Q: What surface does the nanobody cover on this target, a toxin from Sphingomonadaceae?

Target sequence: MSGYRLSKAAADDLARIAEYTVETFGPAQALAYRDSLISTFEFLAENPRAARLRNELTPPVRMHPHKPHLIIYSVEDDAILIVRIRHGREDWISEASDE

Starting nanobody: QVQLVESGGGLVQAGGSLRLSCAASRRSIILWAVAWFRQAPGKEREFVAKISSDGSSTTYGDSVKGRFTISRDNAEYLVYLQMDSLKPEDTAVYYCAASPLLGVTTSSDGYVYWGQGTQVTVSS

A model of the two together, with the target as the first chain:
Amino acid sequence: MSGYRLSKAAADDLARIAEYTVETFGPAQALAYRDSLISTFEFLAENPRAARLRNELTPPVRMHPHKPHLIIYSVEDDAILIVRIRHGREDWISEASDE
Amino acid sequence: QVQLVESGGGLVQAGGSLRLSCAASRRSIILWAVAWFRQAPGKEREFVAKISSDGSSTTYGDSVKGRFTISRDNAEYLVYLQMDSLKPEDTAVYYCAASPLLGVTTSSDGYVYWGQGTQVTVSS
Repeated sequence: MSGYRLSKAAADDLARIAEYTVETFGPAQALAYRDSLISTFEFLAENPRAARLRNELTPPVRMHPHKPHLIIYSVEDDAILIVRIRHGREDWISEASDE
Repeated sequence: QVQLVESGGGLVQAGGSLRLSCAASRRSIILWAVAWFRQAPGKEREFVAKISSDGSSTTYGDSVKGRFTISRDNAEYLVYLQMDSLKPEDTAVYYCAASPLLGVTTSSDGYVYWGQGTQVTVSS
């Protein structure tokens, strides 16, 4: 549980996901989805190299799918940093390149 | 996009009571832990109370334990701070804050969204 941290951008991403899921599916489904995301963060913290390092990206990161989102993270010492939580693969590639 | 607005502050005599409210602009607040902090002039921001997203877990700062009660109404998207037995030392601007993390903290650094604050003044 203490093996991961969220960047400010990832916290904002989580906030947008929460808004969307509550408005679209209602509170019960939104809570279930948030809990499933947290469980995946904990899994990645315990298995930080579960996803391969994507050296072709700038900066290099690891990516793990969690329907319909992609968890983007990096490994730090004994913990992981959740860098972004993006919807599908197409959204984050396009936005990252523009900046 | 989540905006928090505090209300219910004011001037009250020592020994009196006030109830502060924190309203969120978005329904997603029900997924978030919420806390109250306060800051008196010339002092550091102090943790007052926090409540888990479902309301099942609460924590209080030592200076307010037994006198203040945090609660939430997720049907109305509101969080409350009931302040009883108020003392002049409770005079401060009170802030509502929210965090997406389930492991809520007593440090202000753990909170992402903040209200603008409401003044509470306790006169002797």

A: The site is a mostly helical face near the toxin's N-terminus, with a neighbouring strand. Every structure and outcome here comes from computation rather than measurement, so real binding may differ. Numbering runs sequentially along each chain, not by an antibody scheme. Each step mutates the incumbent, the best nanobody so far.

Q: What comes of W32R in CDR1 with L102P in CDR3?

A: The pair is predicted to diminish binding. An aromatic ring becomes a charge and a loop stiffens, but neither the start nor this variant docks convincingly, so no contacts explain it.

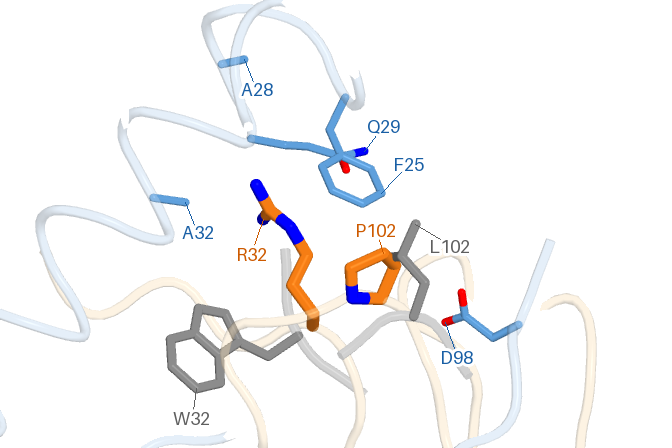
W32R and L102P near target Phe25, Ala28 and Gln29, with the old binder overlaid on the new pose (old side chains gray, new orange, target residues blue). In every panel, a dashed line is a polar contact in that particular model; the discussion ignores those that don't recur across predictions.

Q: What about S28T in CDR1, with P100G and V112I in CDR3?

A: Predicted affinity is lower. Glycine may loosen a loop that proline restrains, though without a reliable pose that is conjecture.

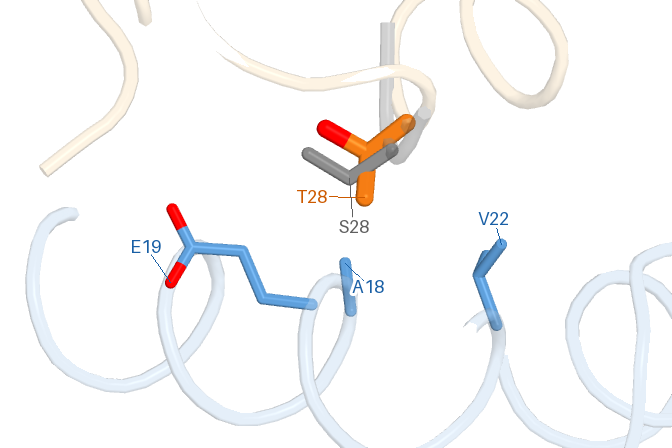
S28T with target Ala18, Glu19 and Val22.

Q: And R27F, S53E and L101F, one in each CDR?

A: They are expected to hurt. Two added rings and an acid leave the nanobody's placement uncertain, and the start remains the incumbent.

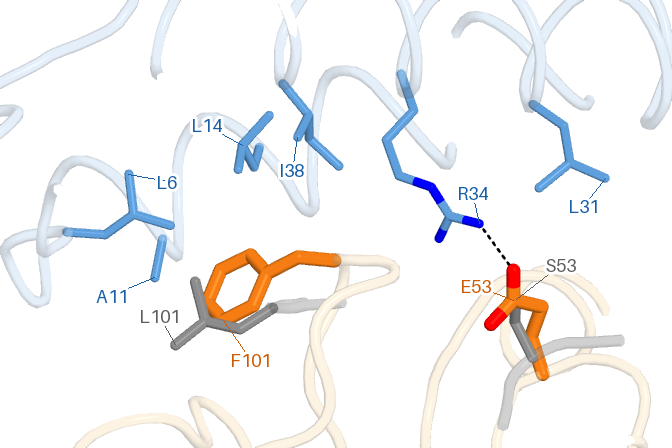
L101F and S53E with target Leu6, Leu14, Leu31, Arg34 and Ile38.

Q: How do I30R and W32L in CDR1 fare with S99D in CDR3?

A: This step is predicted to diminish binding. It adds two charges and removes a ring, with no dependable interface to show which matters.

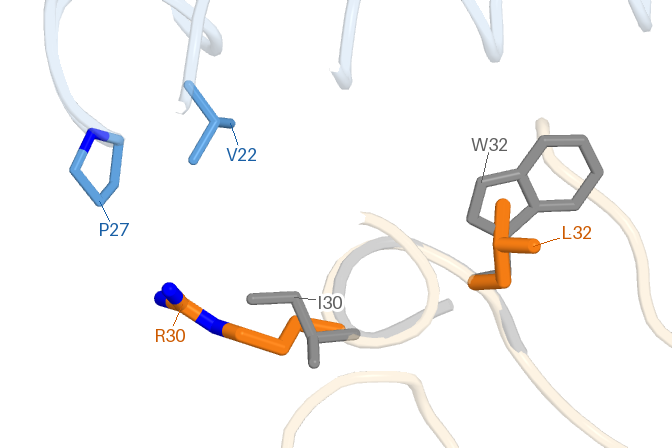
W32L and I30R near target Val22 and Pro27, with the old binder overlaid on the new pose.

Q: What do S28P, L102I and Y113H do?

A: Predicted affinity comes out lower. CDR1 gains a rigid proline and CDR3 loses a tyrosine, but the pose is too uncertain to supply a reason.

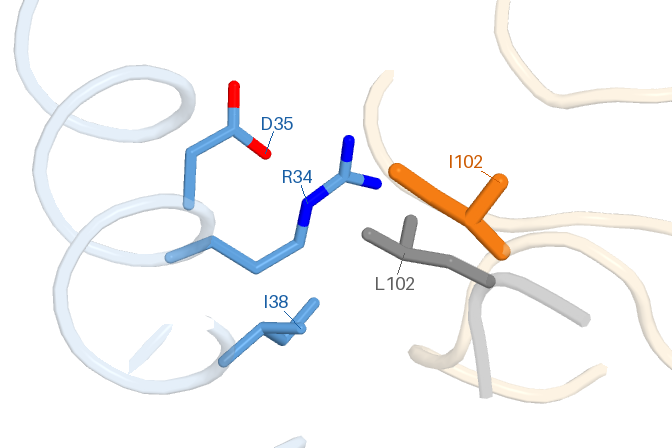
L102I with target Arg34, Asp35 and Ile38.

Q: What follows from I30T, S53N and L102S?

A: Predicted affinity is about the same, so the start stays. The small, polar Thr30 and Ser102 find no lasting partner, and Asn53 in CDR2 only grazes target Leu31.

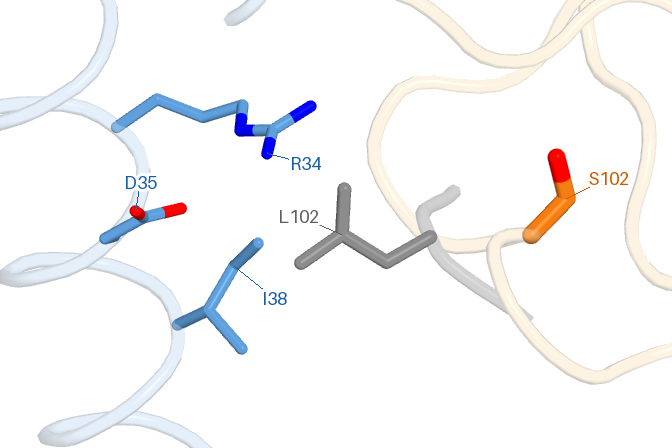
L102S with target Arg34, Asp35 and Ile38.

Q: What about R26Q and W32F, both in CDR1?

A: Together they are predicted to boost binding greatly, and this design becomes the incumbent. A credible pose appears, with Phe32 lying against target Ala15 and Ala18 and Gln26 brushing target Glu19 and Glu23. Alanines leave a shallow, nonpolar patch on a helix, which may accommodate phenylalanine better than the larger tryptophan. Neither mutation appears alone, however.

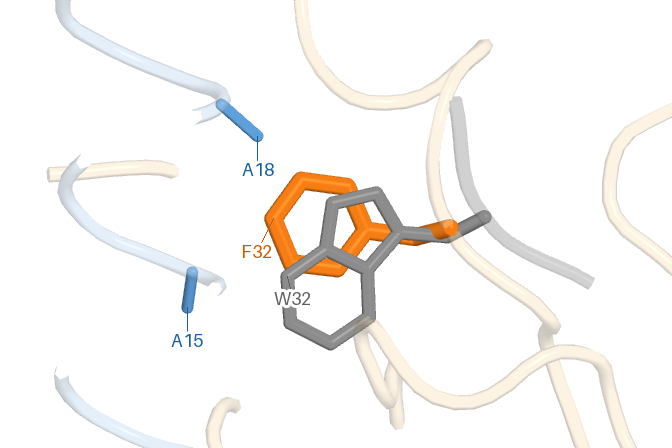
W32F with target Ala15 and Ala18.

Q: How does that design take R27L, F32R and Y113S?

A: Predicted affinity is far lower, and the pose becomes unreliable. In the incumbent, Arg27 rests on target Val22 and Pro27 and hydrogen-bonds to the Val22 backbone. Phe32 covers the two alanines, while Tyr113 lies against target Ala15 and Glu19 and hydrogen-bonds to the latter. Removing both rings and the arginine probably strips away too much support at once.

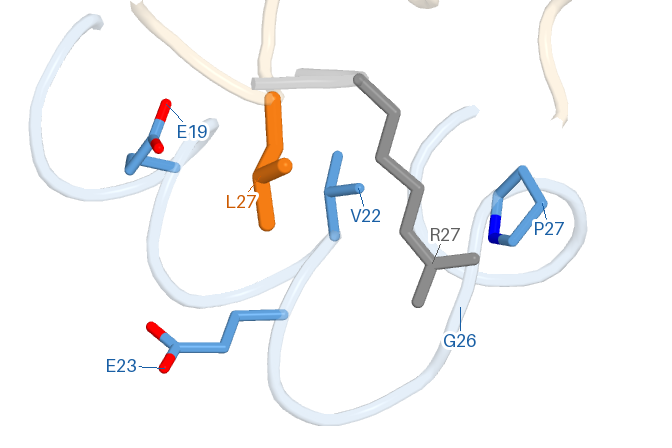
R27L with target Glu19, Val22, Glu23 and Pro27.

Q: What happens with L31P, F32W and L102P?

A: They are expected to hurt badly. The binder's Leu31 nestles among target Ala18, Val22, Ala30 and Leu31, whereas proline keeps only its backbone hydrogen bond to target Arg34. Trp32 merely skims target Ala18, and Pro102 holds target Ile38 but loses Arg34. Binder Ile30 gains target Val22 and Ala30, but Arg27 loses its contacts. The emptied hydrophobic patch is a plausible cause, though not an isolated one.

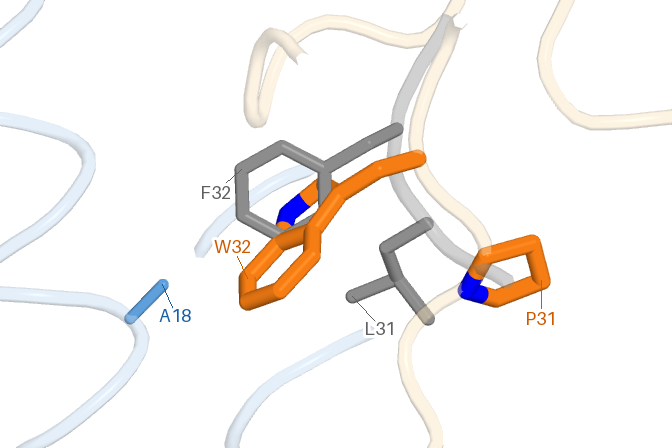
L31P and F32W near target Ala18, with the old binder overlaid on the new pose.

Q: And L101V, L102Y and D109E, all in CDR3?

A: Predicted affinity is higher, and all three carry forward. Val101 keeps leucine's contact with target Leu6 on the strand and adds Ile38, a hydrophobic pair suited to its branched side chain. Binder Val112 also gains target Asp12. Yet Tyr102 gives up leucine's packing against target Arg34 and Ile38, and position 109 has no stable contact before or after, so the contacts only partly explain the gain.

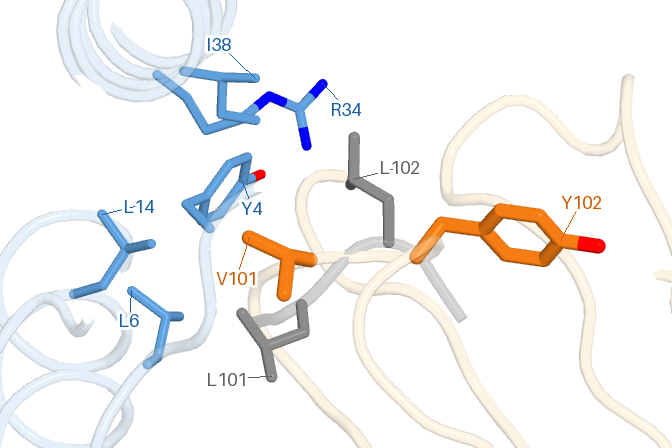
L101V and L102Y with target Leu6, Leu14, Arg34 and Ile38.

Q: What do P100F and V112L do to that loop?

A: They are predicted to diminish binding sharply. Pro100 sits on target Ala11 and Leu14; phenylalanine leaves Ala11 and reaches Arg34 and Ile38. Leu112 keeps target Ala11 but drops Asp12 and Ala15. Binder Val101 slips from target Leu6 to Tyr4, and Tyr113 loses its hydrogen bond to target Glu19. The extra bulk seems to displace the loop, at a cost that the new contacts do not repay.

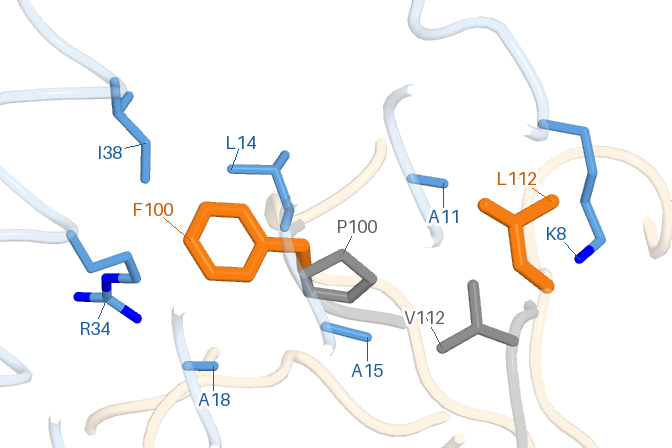
P100F and V112L with target Ala11, Leu14, Arg34 and Ile38.

Q: And P100Y with V112T at the same positions?

A: This pair is expected to hurt. Tyr100 trades target Ala11 for Ala18 and Arg34, while Thr112 trades target Asp12 and Ala15 for Lys8. Binder Tyr113 switches its hydrogen bond from target Glu19 to the Ala11 backbone, and Arg27 loses its bond to the target Val22 backbone. Compact proline may set the loop against the helix better than either aromatic does.

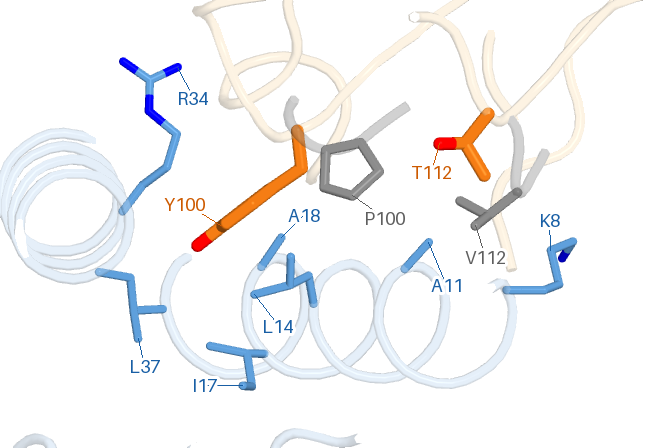
P100Y and V112T with target Lys8, Ala11, Leu14, Ala18 and Arg34.

Q: What is the effect of Q26R, S28T and V101L?

A: Predicted affinity is essentially unchanged, and the incumbent stays. Arg26 only grazes target Glu19. Thr28 adds target Ala18 and a hydrogen bond to Glu19, and Leu101 adds target Leu14, while Val112 loses target Ala15. More contacts need not mean a better design. The tolerated return of Arg26 also suggests that Phe32 drove the earlier CDR1 gain.

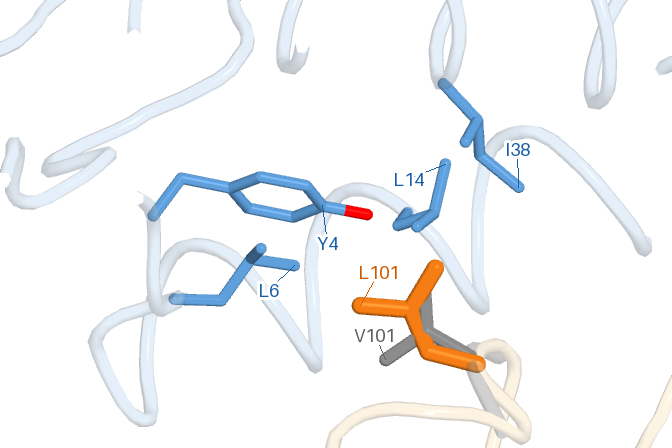
V101L with target Tyr4, Leu6, Leu14 and Ile38.

Q: What about A33T in CDR1, with Y102P and V112D in CDR3?

A: The trio is predicted to boost binding and makes the new incumbent. Pro102 packs against target Arg34 and Ile38, where tyrosine had no steady hold. Asp112 retains only target Ala11, and position 33 remains without a firm contact. Binder Tyr113 gains a hydrogen bond to the target Ala11 backbone, though Phe32 loses target Ala18 and Arg27 its bond to target Val22. The restored packing may contribute, but proline at 102 also appears in two losing variants, so it guarantees nothing.

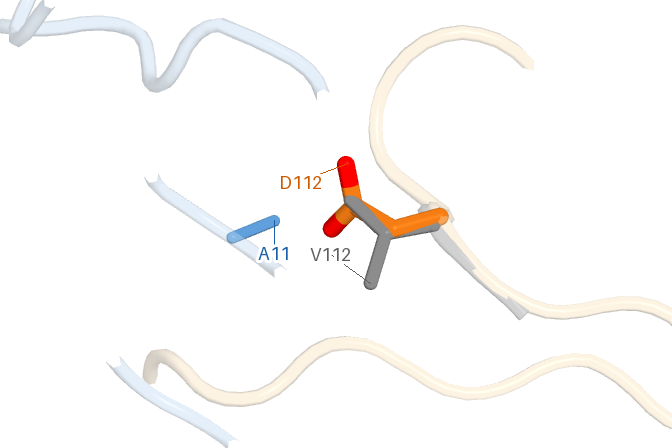
V112D with target Ala11, the old binder overlaid on the new pose.

Q: How do L31Q, S53Q and Y113W fare?

A: Predicted affinity is much lower, with no trustworthy pose. Glutamine puts a polar amide where binder Leu31 fills the hydrophobic patch. Tryptophan lacks the hydroxyl of Tyr113, a residue that now hydrogen-bonds to target Asp12 and the backbone of Ala11 and Asp12. Either could be costly, whereas Ser53 has only glancing contact with target Leu31 and Arg34 to lose.

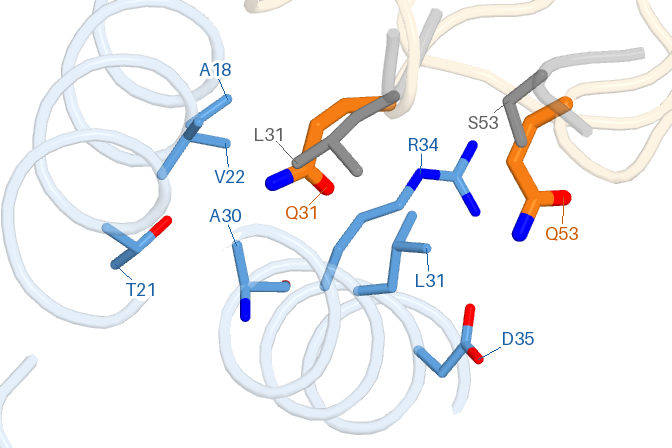
L31Q and S53Q with target Ala18, Val22, Ala30, Leu31 and Arg34.

Q: What comes of I30T, L31R and F32W in CDR1?

A: They are expected to hurt severely, and the docking turns uncertain. Ile30 normally covers target Val22 and Pro27, Leu31 fills the patch beside them, and Phe32 rests on target Ala15. A hydroxyl, a charge and a bulkier ring probably fit this nonpolar surface poorly.

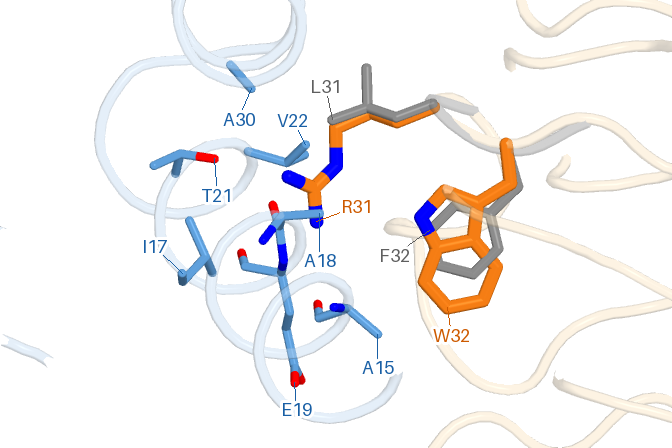
L31R and F32W with target Ala15, Ala18, Val22 and Ala30, the variant overlaid on the earlier design's pose.

Q: And F32V, P100I and Y113R?

A: This step is predicted to diminish binding heavily. Val32 loses phenylalanine's hold on target Ala15, perhaps being too short. Ile100 leaves target Ala11 for Arg34, adding a backbone hydrogen bond there, and Val101 loses target Ile38. Arg113 forms a salt bridge with target Asp12, but gives up tyrosine's backbone bonds and packing on target Ala15. The charge pair apparently cannot offset these losses.

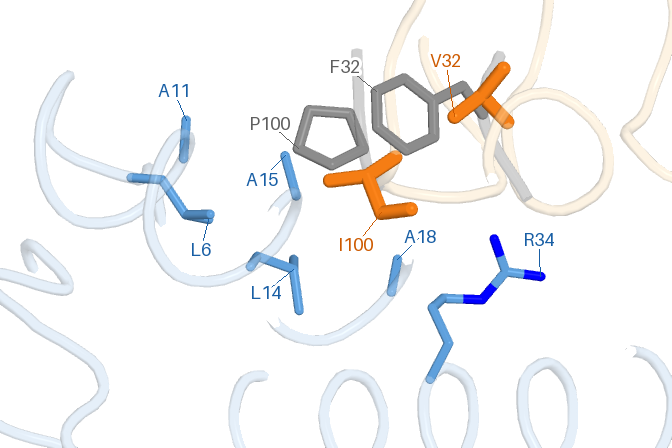
P100I and F32V with target Ala11, Leu14, Ala15 and Arg34.

Q: Which design is best overall?

A: It is the incumbent carrying R26Q, W32F, A33T, L101V, L102P, D109E and V112D. Its modelled interface is confident, and its predicted affinity is far higher than the start's.

Final nanobody: QVQLVESGGGLVQAGGSLRLSCAASQRSIILFTVAWFRQAPGKEREFVAKISSDGSSTTYGDSVKGRFTISRDNAEYLVYLQMDSLKPEDTAVYYCAASPVPGVTTSSEGYDYWGQGTQVTVSS

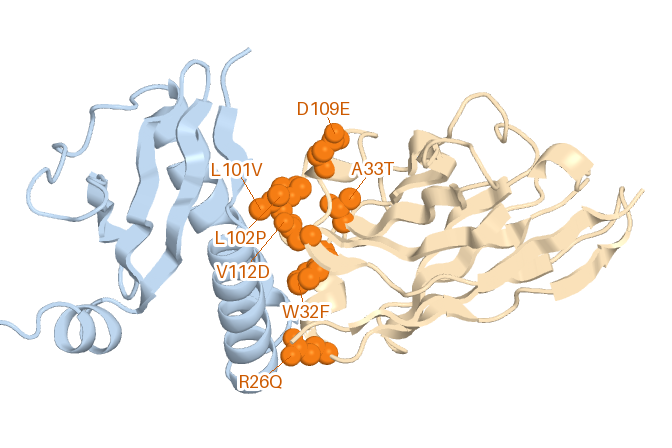
The final complex, with the target pale blue, the binder pale orange and side chains that differ from the start as orange spheres.

Q: So what does this target want from a binder?

A: The predictions favor close nonpolar packing, edged by polar bonds. In CDR1, that means leucine at 31 among target Ala18, Val22, Ala30 and Leu31, with its backbone bonded to Arg34. Beside it, they favor isoleucine at 30 over target Val22 and Pro27, phenylalanine at 32 over target Ala15, and arginine at 27, which ends up in a salt bridge with target Glu23.

In CDR3, they favor proline at 100 on target Ala11 and Leu14, and valine or leucine at 101 against target Leu6 and Ile38. Proline at 102 can cover target Arg34 and Ile38, while tyrosine at 113 both packs on target Ala15 and hydrogen-bonds around Asp12.

They disfavor polar residues or proline at 31, tryptophan, arginine or valine at 32, bulky replacements at 100, and losing Tyr113. Because the mutations come in groups, these preferences are inferences from combinations.